Shaping a nanobody to a GreA/GreB family elongation factor

The chemical problem at this site is how to grip a patchwork of prolines, aliphatic side chains and aromatic rings with serines set among them. Nonpolar groups gain from being buried, while polar groups that give up water need new hydrogen-bond partners. The target is a GreA/GreB family elongation factor from Idiomarina, possibly a single domain of it, and the binder is a 120-residue nanobody. All structures and binding effects here are model predictions, and none is an experimental finding.

Target sequence: MDPIELSLLLERLEFSQKSSSRLLGRVTVGSSVTIKNRATREKVTVTLVPPELADPEEKVISFISPLGSALLGLKLGDVAVTEFGRRTDKWDVISVNQKK

Starting nanobody: QVQLQESGGGLVQPGGSLRLSCAASGSISSSKQNGWYRQAPGKQREQVATIYFIVSPLYADSVKGRFTISRDNAKNTVYLQMNSLKPEDTAVYYCNAFKAYSVFSFLPSWGQGTQVTVSS

Predicted starting complex, target first:
């Protein structure tokens, strides 16, 4: 992750933790998000957490992971874009479940 | 997986200084996050300092202004400069390195720790 992307991610994280109007249906730390890969049609539900709590085998992913960072701040119907290795994937956000 | 080894710990008097090193096997340049953590007996491991390559480091409030984290990619080493040491800084210090291994993962590797003891 380049430094501009990291700075923007940290700003989005701080933002998602403060404003109630911005938490209306948006992905935040603690959210469970169901997404679908457009190319593979794979459907998966992930939970966003701080890096220290991540357990990818249980679909509990860090908000700094390629997918977690792409999901932060999105809402139902949005598209997350991940770039990892030489692959770009698009993921449709199907549902967002807010947890406190 | 990156293997990490801490060194530079020891016994020091209050007000003294130590420099910890965290040597990595393999390239550390692909790690997106490195940190130093500490654990005193009977306490949980706590964050001390975290570095993302170009963003200002994040420090625990208790060490701000006294500790400095840095990273040397050519030497595959992360450093923690500890100044104005206090008895409360006594702990085993661990370094870590976070890397992405897939779109889902961003996981740490940990070192084995180095003891820092601050006593008169």
């Amino acid at each position: 992750m380049d430094p501009i992307e990291l700075s923007l991610l940290l700003e989005r994280l701080e933002f998602s933790q403060k404003s109630s109007s911005r938490l209306l249906g948006r992905v935040t730390v603690g959210s469970s998000v169901t997404i679908k890969n457009r190319a593979t049609r794979e459907k998966v539900t992930v939970t966003l957490v701080p890096p220290e709590l991540a357990d990818p085998e249980e679909k509990v992913i860090s908000f700094i992971s390629p997918l977690g960072s792409a999901l932060l701040g999105l809402k139902l119907g949005d598209v997350a874009v991940t770039e990892f290795g030489r692959r770009t994937d698009k993921w449709d956000v199907i549902s967002v479940n807010q947890k406190k | 997986q990156v293997q990490l080894q801490e060194s530079g710990g020891g016994l020091v008097q209050p007000g003294g200084s130590l420099r910890l090193s965290c040597a990595a096997s393999g390239s550390i340049s692909s790690s997106k996050q490195n940190g130093w953590y500490r654990q005193a007996p009977g306490k949980q491991r706590e964050q001390v300092a975290t570095i993302y390559f170009i963003v200002s480091p994040l420090y625990a409030d208790s060490v701000k202004g006294r500790f400095t984290i840095s990273r040397d990619n050519a030497k595959n080493t992360v450093y923690l400069q500890m100044n104005s040491l206090k008895p409360e800084d006594t702990a085993v210090y661990y370094c870590n390195a976070f890397k992405a291994y897939s779109v889902f993962s961003f996981l740490p590797s940990w070192g084995q720790g180095t003891q820092v003891t601050v006593s008169s």

Numbering runs sequentially along each chain, without an antibody scheme. At the start, the binder's CDR3 loop makes most of the contacts, lying over target residues that include Pro51, Ile61, Ile64, Pro66 and Leu67. Every mutation is in the binder, and each variant is built on and compared with the current lead, initially the starting design.

Is predicted binding to the target diminished in the F106I variant?

Result: No; it is enhanced, and this variant becomes the current lead. In CDR3, Ile106 meets the target's Pro51, Ser62, Ile64 and Ser65, just as phenylalanine did. The nanobody settles differently, however, and its Lys32, Phe98 and Ala100 gain contacts with the target's Ser69, Ile64 and Phe84, respectively. A smaller hydrophobic side chain may let the surrounding surfaces fit more closely.

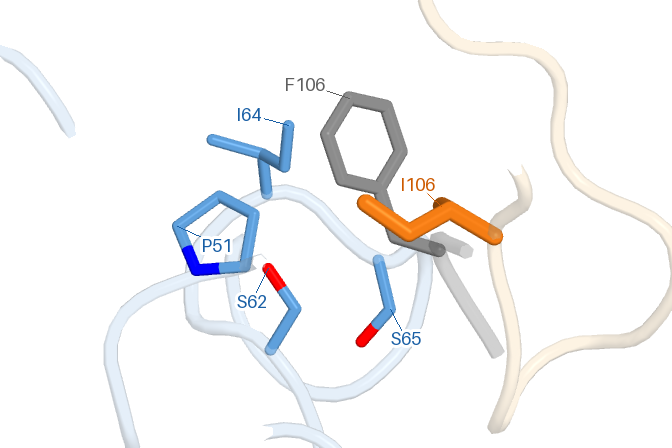
F106I beside target Pro51, Ser62, Ile64 and Ser65, with the old side chain gray, the new one orange and target residues blue. These views use one predicted model apiece and draw its polar contacts as dashes; some don't hold up in repeat predictions, and the text doesn't count them.

True or false: with F104S, the nanobody is no longer predicted to bind as well as the current lead.

Result: True, it is expected to bind far less well. Phe104 in CDR3 rests against the target's Val46, Ile61 and Leu67, and with serine the model cannot place the nanobody reliably. A small polar group probably leaves this hydrophobic patch unfilled.

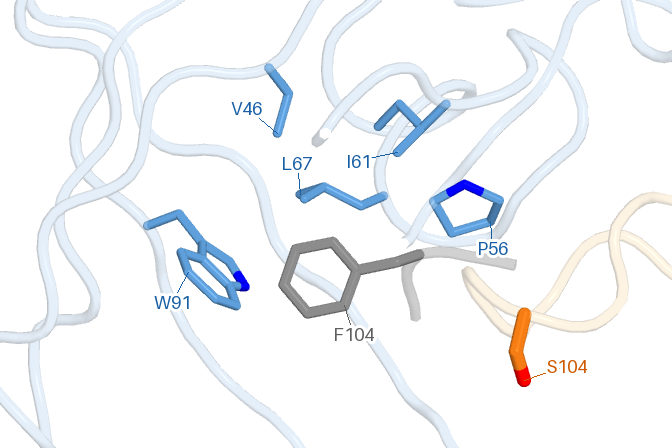
F104S with target Val46, Ile61, Leu67 and Trp91.

Does combining K32Y, Y52R and F53L cost us any predicted binding?

Result: Yes, a great deal, and no dependable complex emerges. In the current lead, Lys32 of CDR1 touches the target's Ile64 and hydrogen-bonds to Ser69. In CDR2, Tyr52 leans on the target's Phe63, while Phe53 has no consistent partner. Losing the hydrogen bond or the aromatic contact could matter, but the mutations cannot be judged separately.

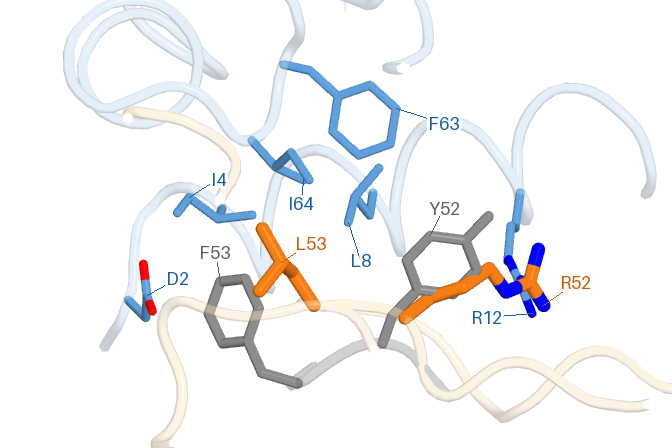
Y52R and F53L near target Leu8, Arg12, Phe63 and Ile64.

True or false: the variant with S102M and V103I would outperform the current lead in predicted binding.

Result: False, it would underperform badly, with no trustworthy placement. In CDR3, Ser102 only grazes the target's Pro66 and Phe84. Val103 touches both, along with Thr82, and forms a backbone-to-backbone hydrogen bond with the target's Leu67. Enlarging two neighbors at once may crowd this stretch.

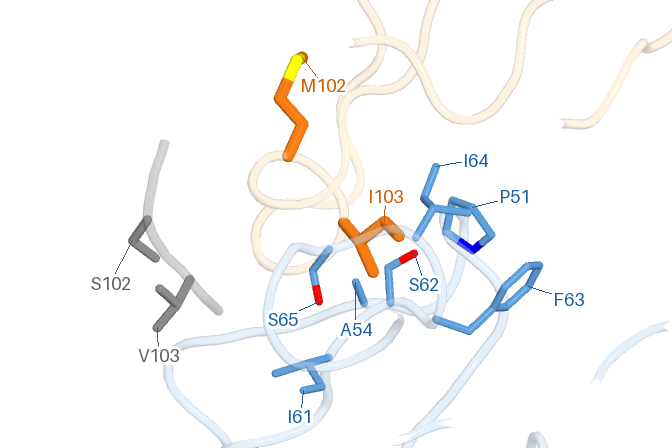
S102M and V103I with target Ile61, Ser62, Phe63, Ile64 and Ser65.

Good or bad for predicted binding: S56N with A100V?

Result: Bad, by a wide margin, and the binding arrangement becomes uncertain. Ser56 in CDR2 just brushes the target's Arg12, whereas Ala100 in CDR3 sits against Pro66 and Phe84. Valine may be too bulky for the space that a methyl group fills, though neither mutation is tested alone.

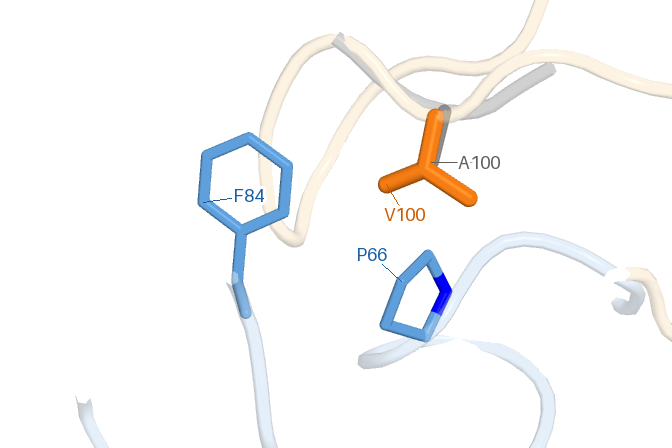
A100V beside target Pro66 and Phe84.

Gain, loss or no change in predicted binding from F104T?

Result: A large loss, again without a reliable complex. Threonine has one more methyl group than serine, but that seems a poor substitute for the broad ring that covers the target's Val46, Ile61 and Leu67.

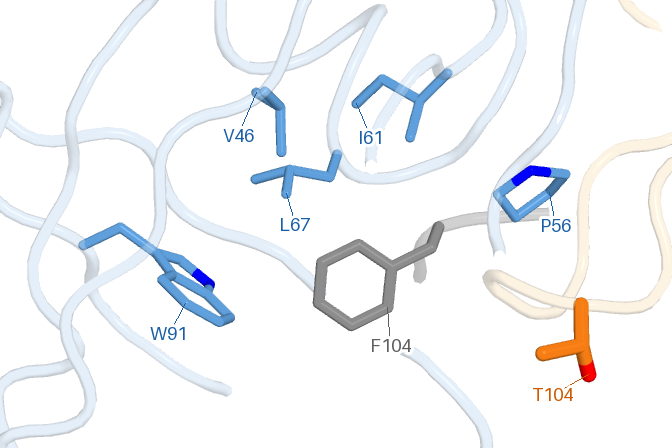
F104T with target Val46, Ile61, Leu67 and Trp91.

Is predicted binding diminished in the variant carrying I54S, S56A and S102D?

Result: No; it is enhanced, and all three mutations pass into the current lead. In CDR2, Ser54 gives up the contact isoleucine made with the target's Leu8, and position 56 trades a faint touch on Arg12 for one on Leu8. Asp102 skims the target's Pro66 and Phe84 as serine did. The nanobody repositions, bringing its Phe53 against the target's Ser69. That new seating may explain the gain, but no single mutation can be credited.

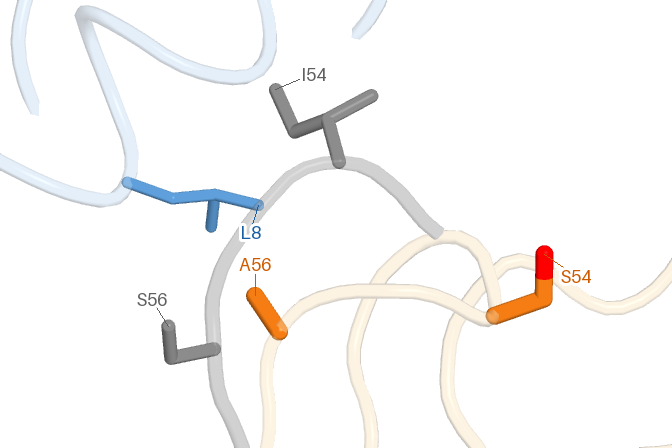
I54S and S56A near target Leu8.

True or false: with P108F, the nanobody is no longer predicted to bind as well as the current lead.

Result: True, it is expected to bind less well. Pro108 in CDR3 has no lasting target contact, while phenylalanine reaches the target's Pro51. The binder's Tyr52 also gains Ile64, but its Lys32 loses packing against Ile64 and Ser69, and its Gln33 loses Ile64. The new contacts apparently fail to repay the disturbance to CDR1.

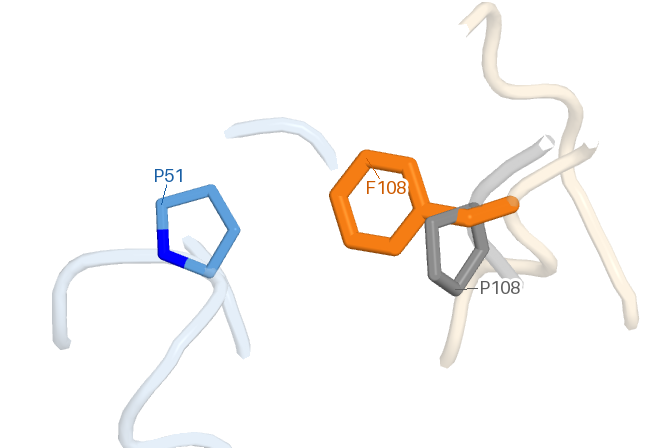
P108F beside target Pro51.

Does F53L on its own cost us any predicted binding?

Result: Yes, much is lost. The binder's Phe53 now lies against the target's Ile4, Leu8, Ser69 and Leu72, and leucine holds none of them steadily. As the nanobody shifts, its Val103 gains Thr82, but Lys32, Gln33 and Ile106 lose packing against the target's Ser69, Ile64 and Pro51, respectively. Leucine is hydrophobic too, so the ring's reach and flat shape probably matter.

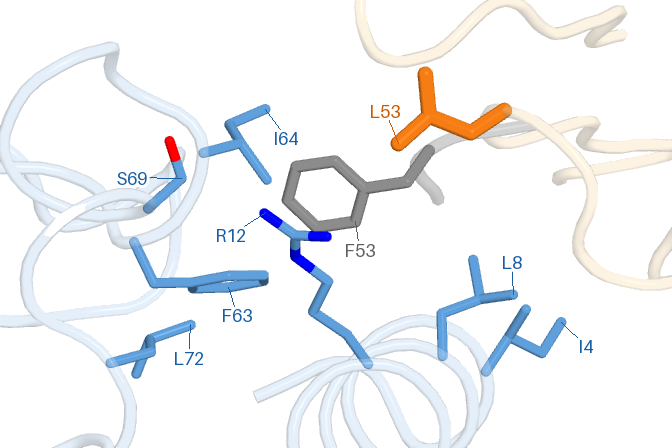
F53L with target Ile4, Leu8, Ser69 and Leu72.

True or false: the K32I variant would outperform the current lead in predicted binding.

Result: False, it would underperform. Isoleucine keeps lysine's contact with the target's Ile64, but neither reaches Ser69 nor hydrogen-bonds to it. The binder's Tyr52 and Phe53 also lose the target's Phe63 and Ser69, although Val55 and Val103 pick up Ser7 and Thr82. Lysine seems to suit this spot because it pairs a long hydrocarbon stem with a polar tip.

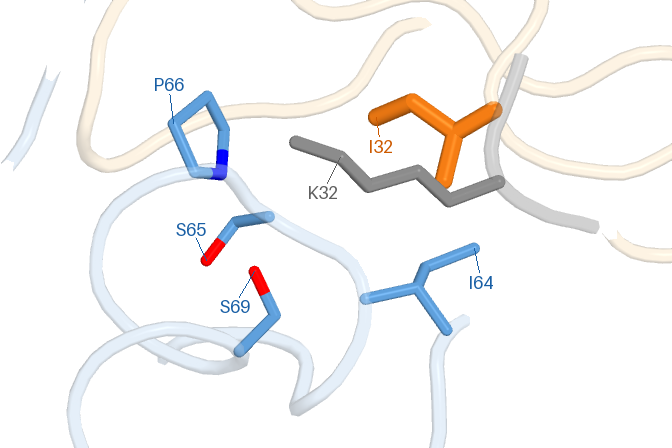
K32I beside target Ile64, Ser65, Pro66 and Ser69.

Good or bad for predicted binding: F104H?

Result: Very bad, and the model finds no convincing arrangement. Histidine keeps an aromatic ring where Phe104 meets the target's Ile61 and Leu67, but a smaller, more polar one. Together with serine and threonine, it suggests that this patch needs nonpolar bulk.

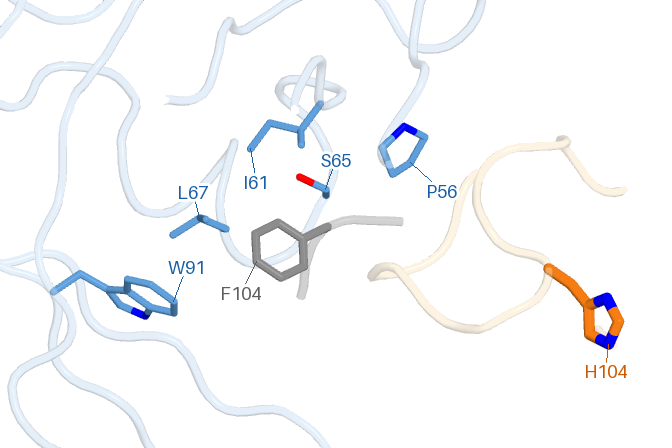
F104H with target Ile61, Leu67 and Trp91.

Gain, loss or no change in predicted binding from K32R with F104P?

Result: A large loss, with the complex left undefined. Arginine preserves the charge of the lysine that bonds to the target's Ser69, while proline removes the aromatic ring from Ile61 and Leu67 and constrains the CDR3 backbone. Given the other results at position 104, proline is the likelier cause, and arginine's own effect remains unknown.

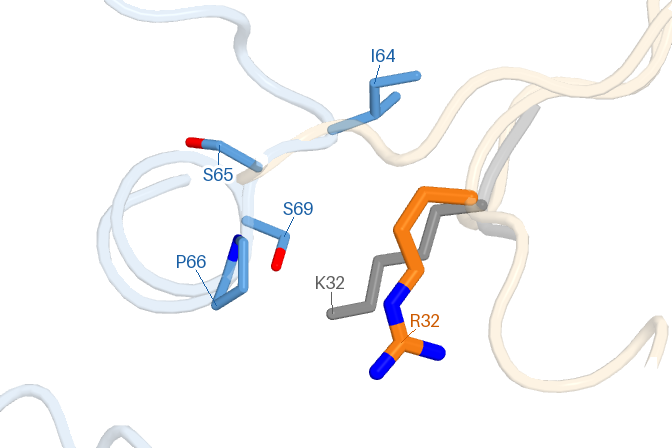
K32R beside target Ile64, Ser65, Pro66 and Ser69.

Is predicted binding diminished in the variant with P57Y and Y101I?

Result: No; it is greatly enhanced, and the pair joins the current lead. In CDR2, Pro57 grazes the target's Arg12, whereas tyrosine has no regular partner. In CDR3, Ile101 touches the target's Phe84 as lightly as tyrosine did. Elsewhere, the binder's Phe53 gains Ile64. These contacts hardly explain so large a gain; altered loop shape is one possibility.

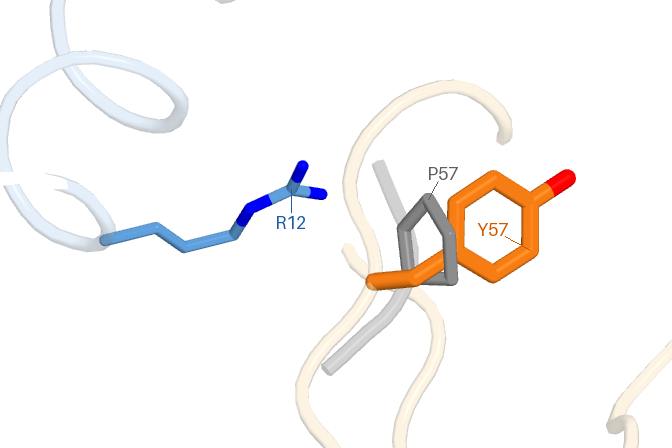
P57Y near target Arg12.

True or false: with V103I, the nanobody is no longer predicted to bind as well as the current lead.

Result: False; it is expected to bind about as well, so valine stays. Isoleucine keeps the contact with the target's Pro66 and the backbone hydrogen bond to Leu67, and adds Phe84 without evident benefit. This casts suspicion on S102M in the earlier pairing, although that variant came from a different lead.

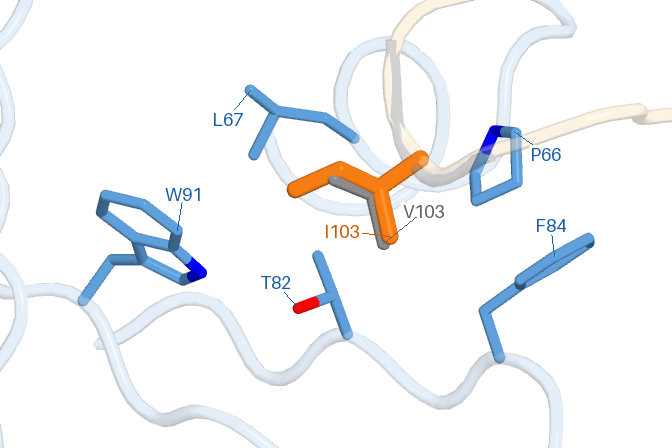
V103I with target Pro66, Leu67, Thr82 and Phe84.

Does F53G cost us anything in predicted binding?

Result: Yes, the loss is large. Phe53 spans the target's Phe63, Ile64, Ser69 and Leu72, while glycine merely brushes Glu5. The nanobody moves, and its Lys32 loses both Ile64 and Ser69, hydrogen bond included. New contacts from its Tyr52 to Ile64 and Ser105 to Pro56 do not compensate. The ring may help hold CDR1 in position.

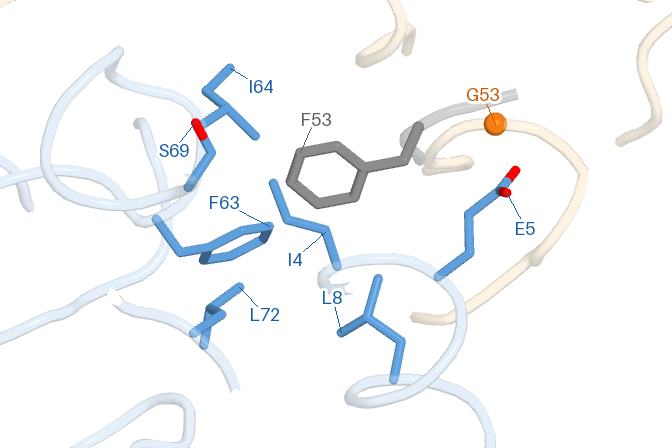
F53G with target Glu5, Phe63, Ile64, Ser69 and Leu72.

True or false: the variant with K32L and D102S would outperform the current lead in predicted binding.

Result: False, it would fall far short. Leu32 keeps the target's Ile64 but loses Ser69 and the hydrogen bond, while Ser102 skims Pro66 and Phe84 as aspartate did. The binder's Gln33 and Phe53 lose Ile64 and Leu72, though its Tyr52 and Ser105 gain Ile64 and Pro56. The missing hydrogen bond plausibly accounts for part of the drop.

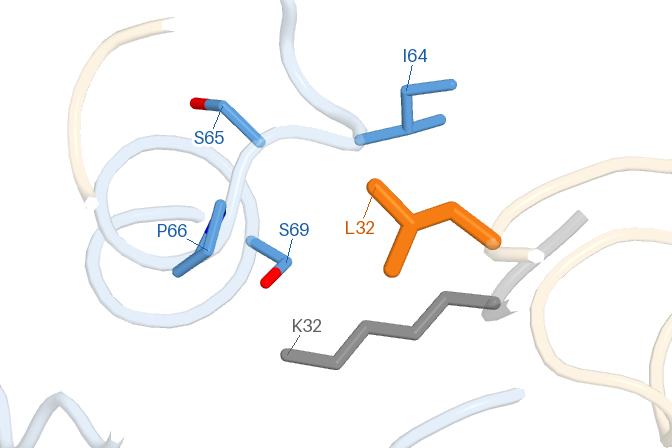
K32L beside target Ile64, Ser65, Pro66 and Ser69.

Good or bad for predicted binding: V55K, F98M and D102V together?

Result: Very bad, with no credible placement on the target. Val55 in CDR2 has no stable partner and Asp102 makes only glancing contact, but Phe98 in CDR3 bridges the target's Pro51 and Ile64. Flexible methionine may replace that ring poorly, though the two changes in charge could also be responsible.

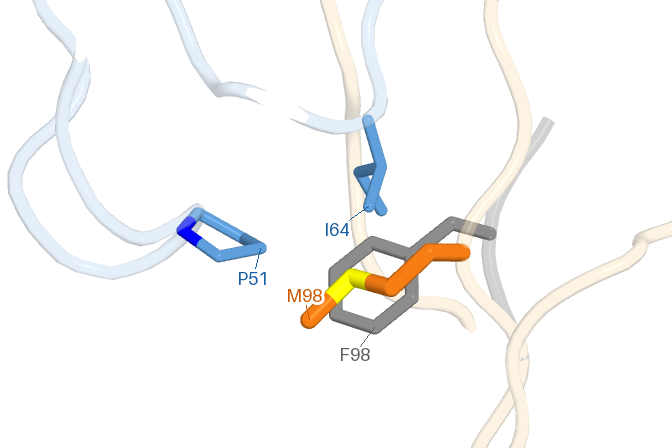
F98M beside target Pro51 and Ile64.

Gain, loss or no change in predicted binding from K32L alone?

Result: Loss. Like isoleucine, leucine retains the target's Ile64 and gives up Ser69 with its hydrogen bond. The binder's Phe53 loses Leu72, while its Tyr52 gains Ile64. The drop is milder than with D102S included, which suggests that Asp102 helps in a way its light contacts do not reveal.

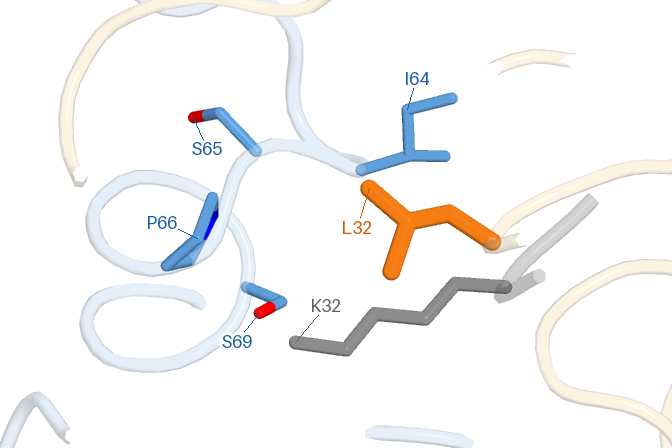
K32L with target Ile64, Pro66 and Ser69.

Is predicted binding diminished in the variant with F53L and I106T?

Result: Yes, diminished. Leu53 keeps the target's Phe63 and Ile64 but loses Ser69 and Leu72. Thr106 keeps Ile64 and Ser65 but loses Pro51 and Ser62, and the binder's Lys32 no longer packs against Ser69. Both replacements cover less of the target. F53L alone hurt an earlier lead more, so threonine's share of this loss is unclear.

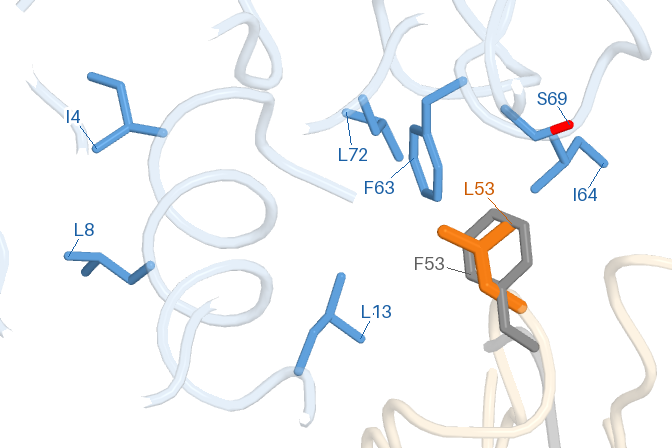
F53L with target Phe63, Ile64, Ser69 and Leu72.

The best design overall carries I54S, S56A, P57Y, Y101I, S102D and F106I. It is predicted to bind far better than the starting nanobody, and its interface is modelled with confidence.

Final nanobody: QVQLQESGGGLVQPGGSLRLSCAASGSISSSKQNGWYRQAPGKQREQVATIYFSVAYLYADSVKGRFTISRDNAKNTVYLQMNSLKPEDTAVYYCNAFKAIDVFSILPSWGQGTQVTVSS

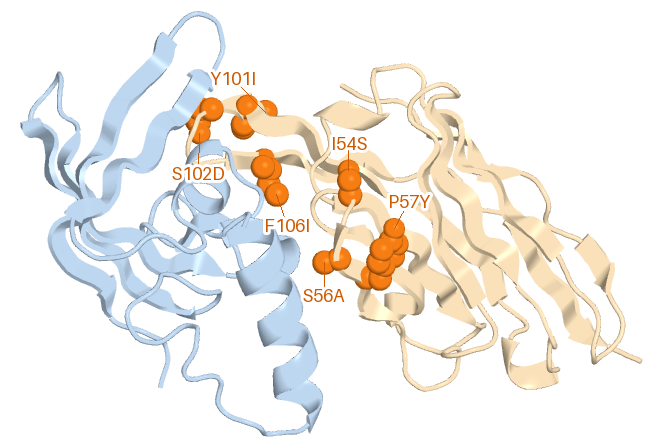
The whole final complex, with the target pale blue, the binder pale orange and side chains that differ from the start as orange spheres.

The predictions favor a binder that covers the target's stretch from Ile61 to Leu72, along with Pro51, using well-fitted hydrophobic groups and selected hydrogen bonds. In the binder, they favor phenylalanine at 104 against Ile61 and Leu67, phenylalanine at 53 across Phe63, Ile64, Ser69 and Leu72, and lysine at 32 bonding to Ser69. Isoleucine is preferred to phenylalanine at 106, beside Pro51 and Ile64. Valine or isoleucine serves at 103, where the backbone bonds to Leu67.

The binder's Gln33, Tyr52, Phe98 and Ala100 complete the interface, although none is tested alone. Asp102 and the pair Tyr57 and Ile101 are favored despite little direct contact. The predictions argue against small or polar residues at 104, smaller side chains at 53, purely hydrocarbon side chains at 32, and added bulk, such as phenylalanine at 108, that gains one contact while disturbing established ones.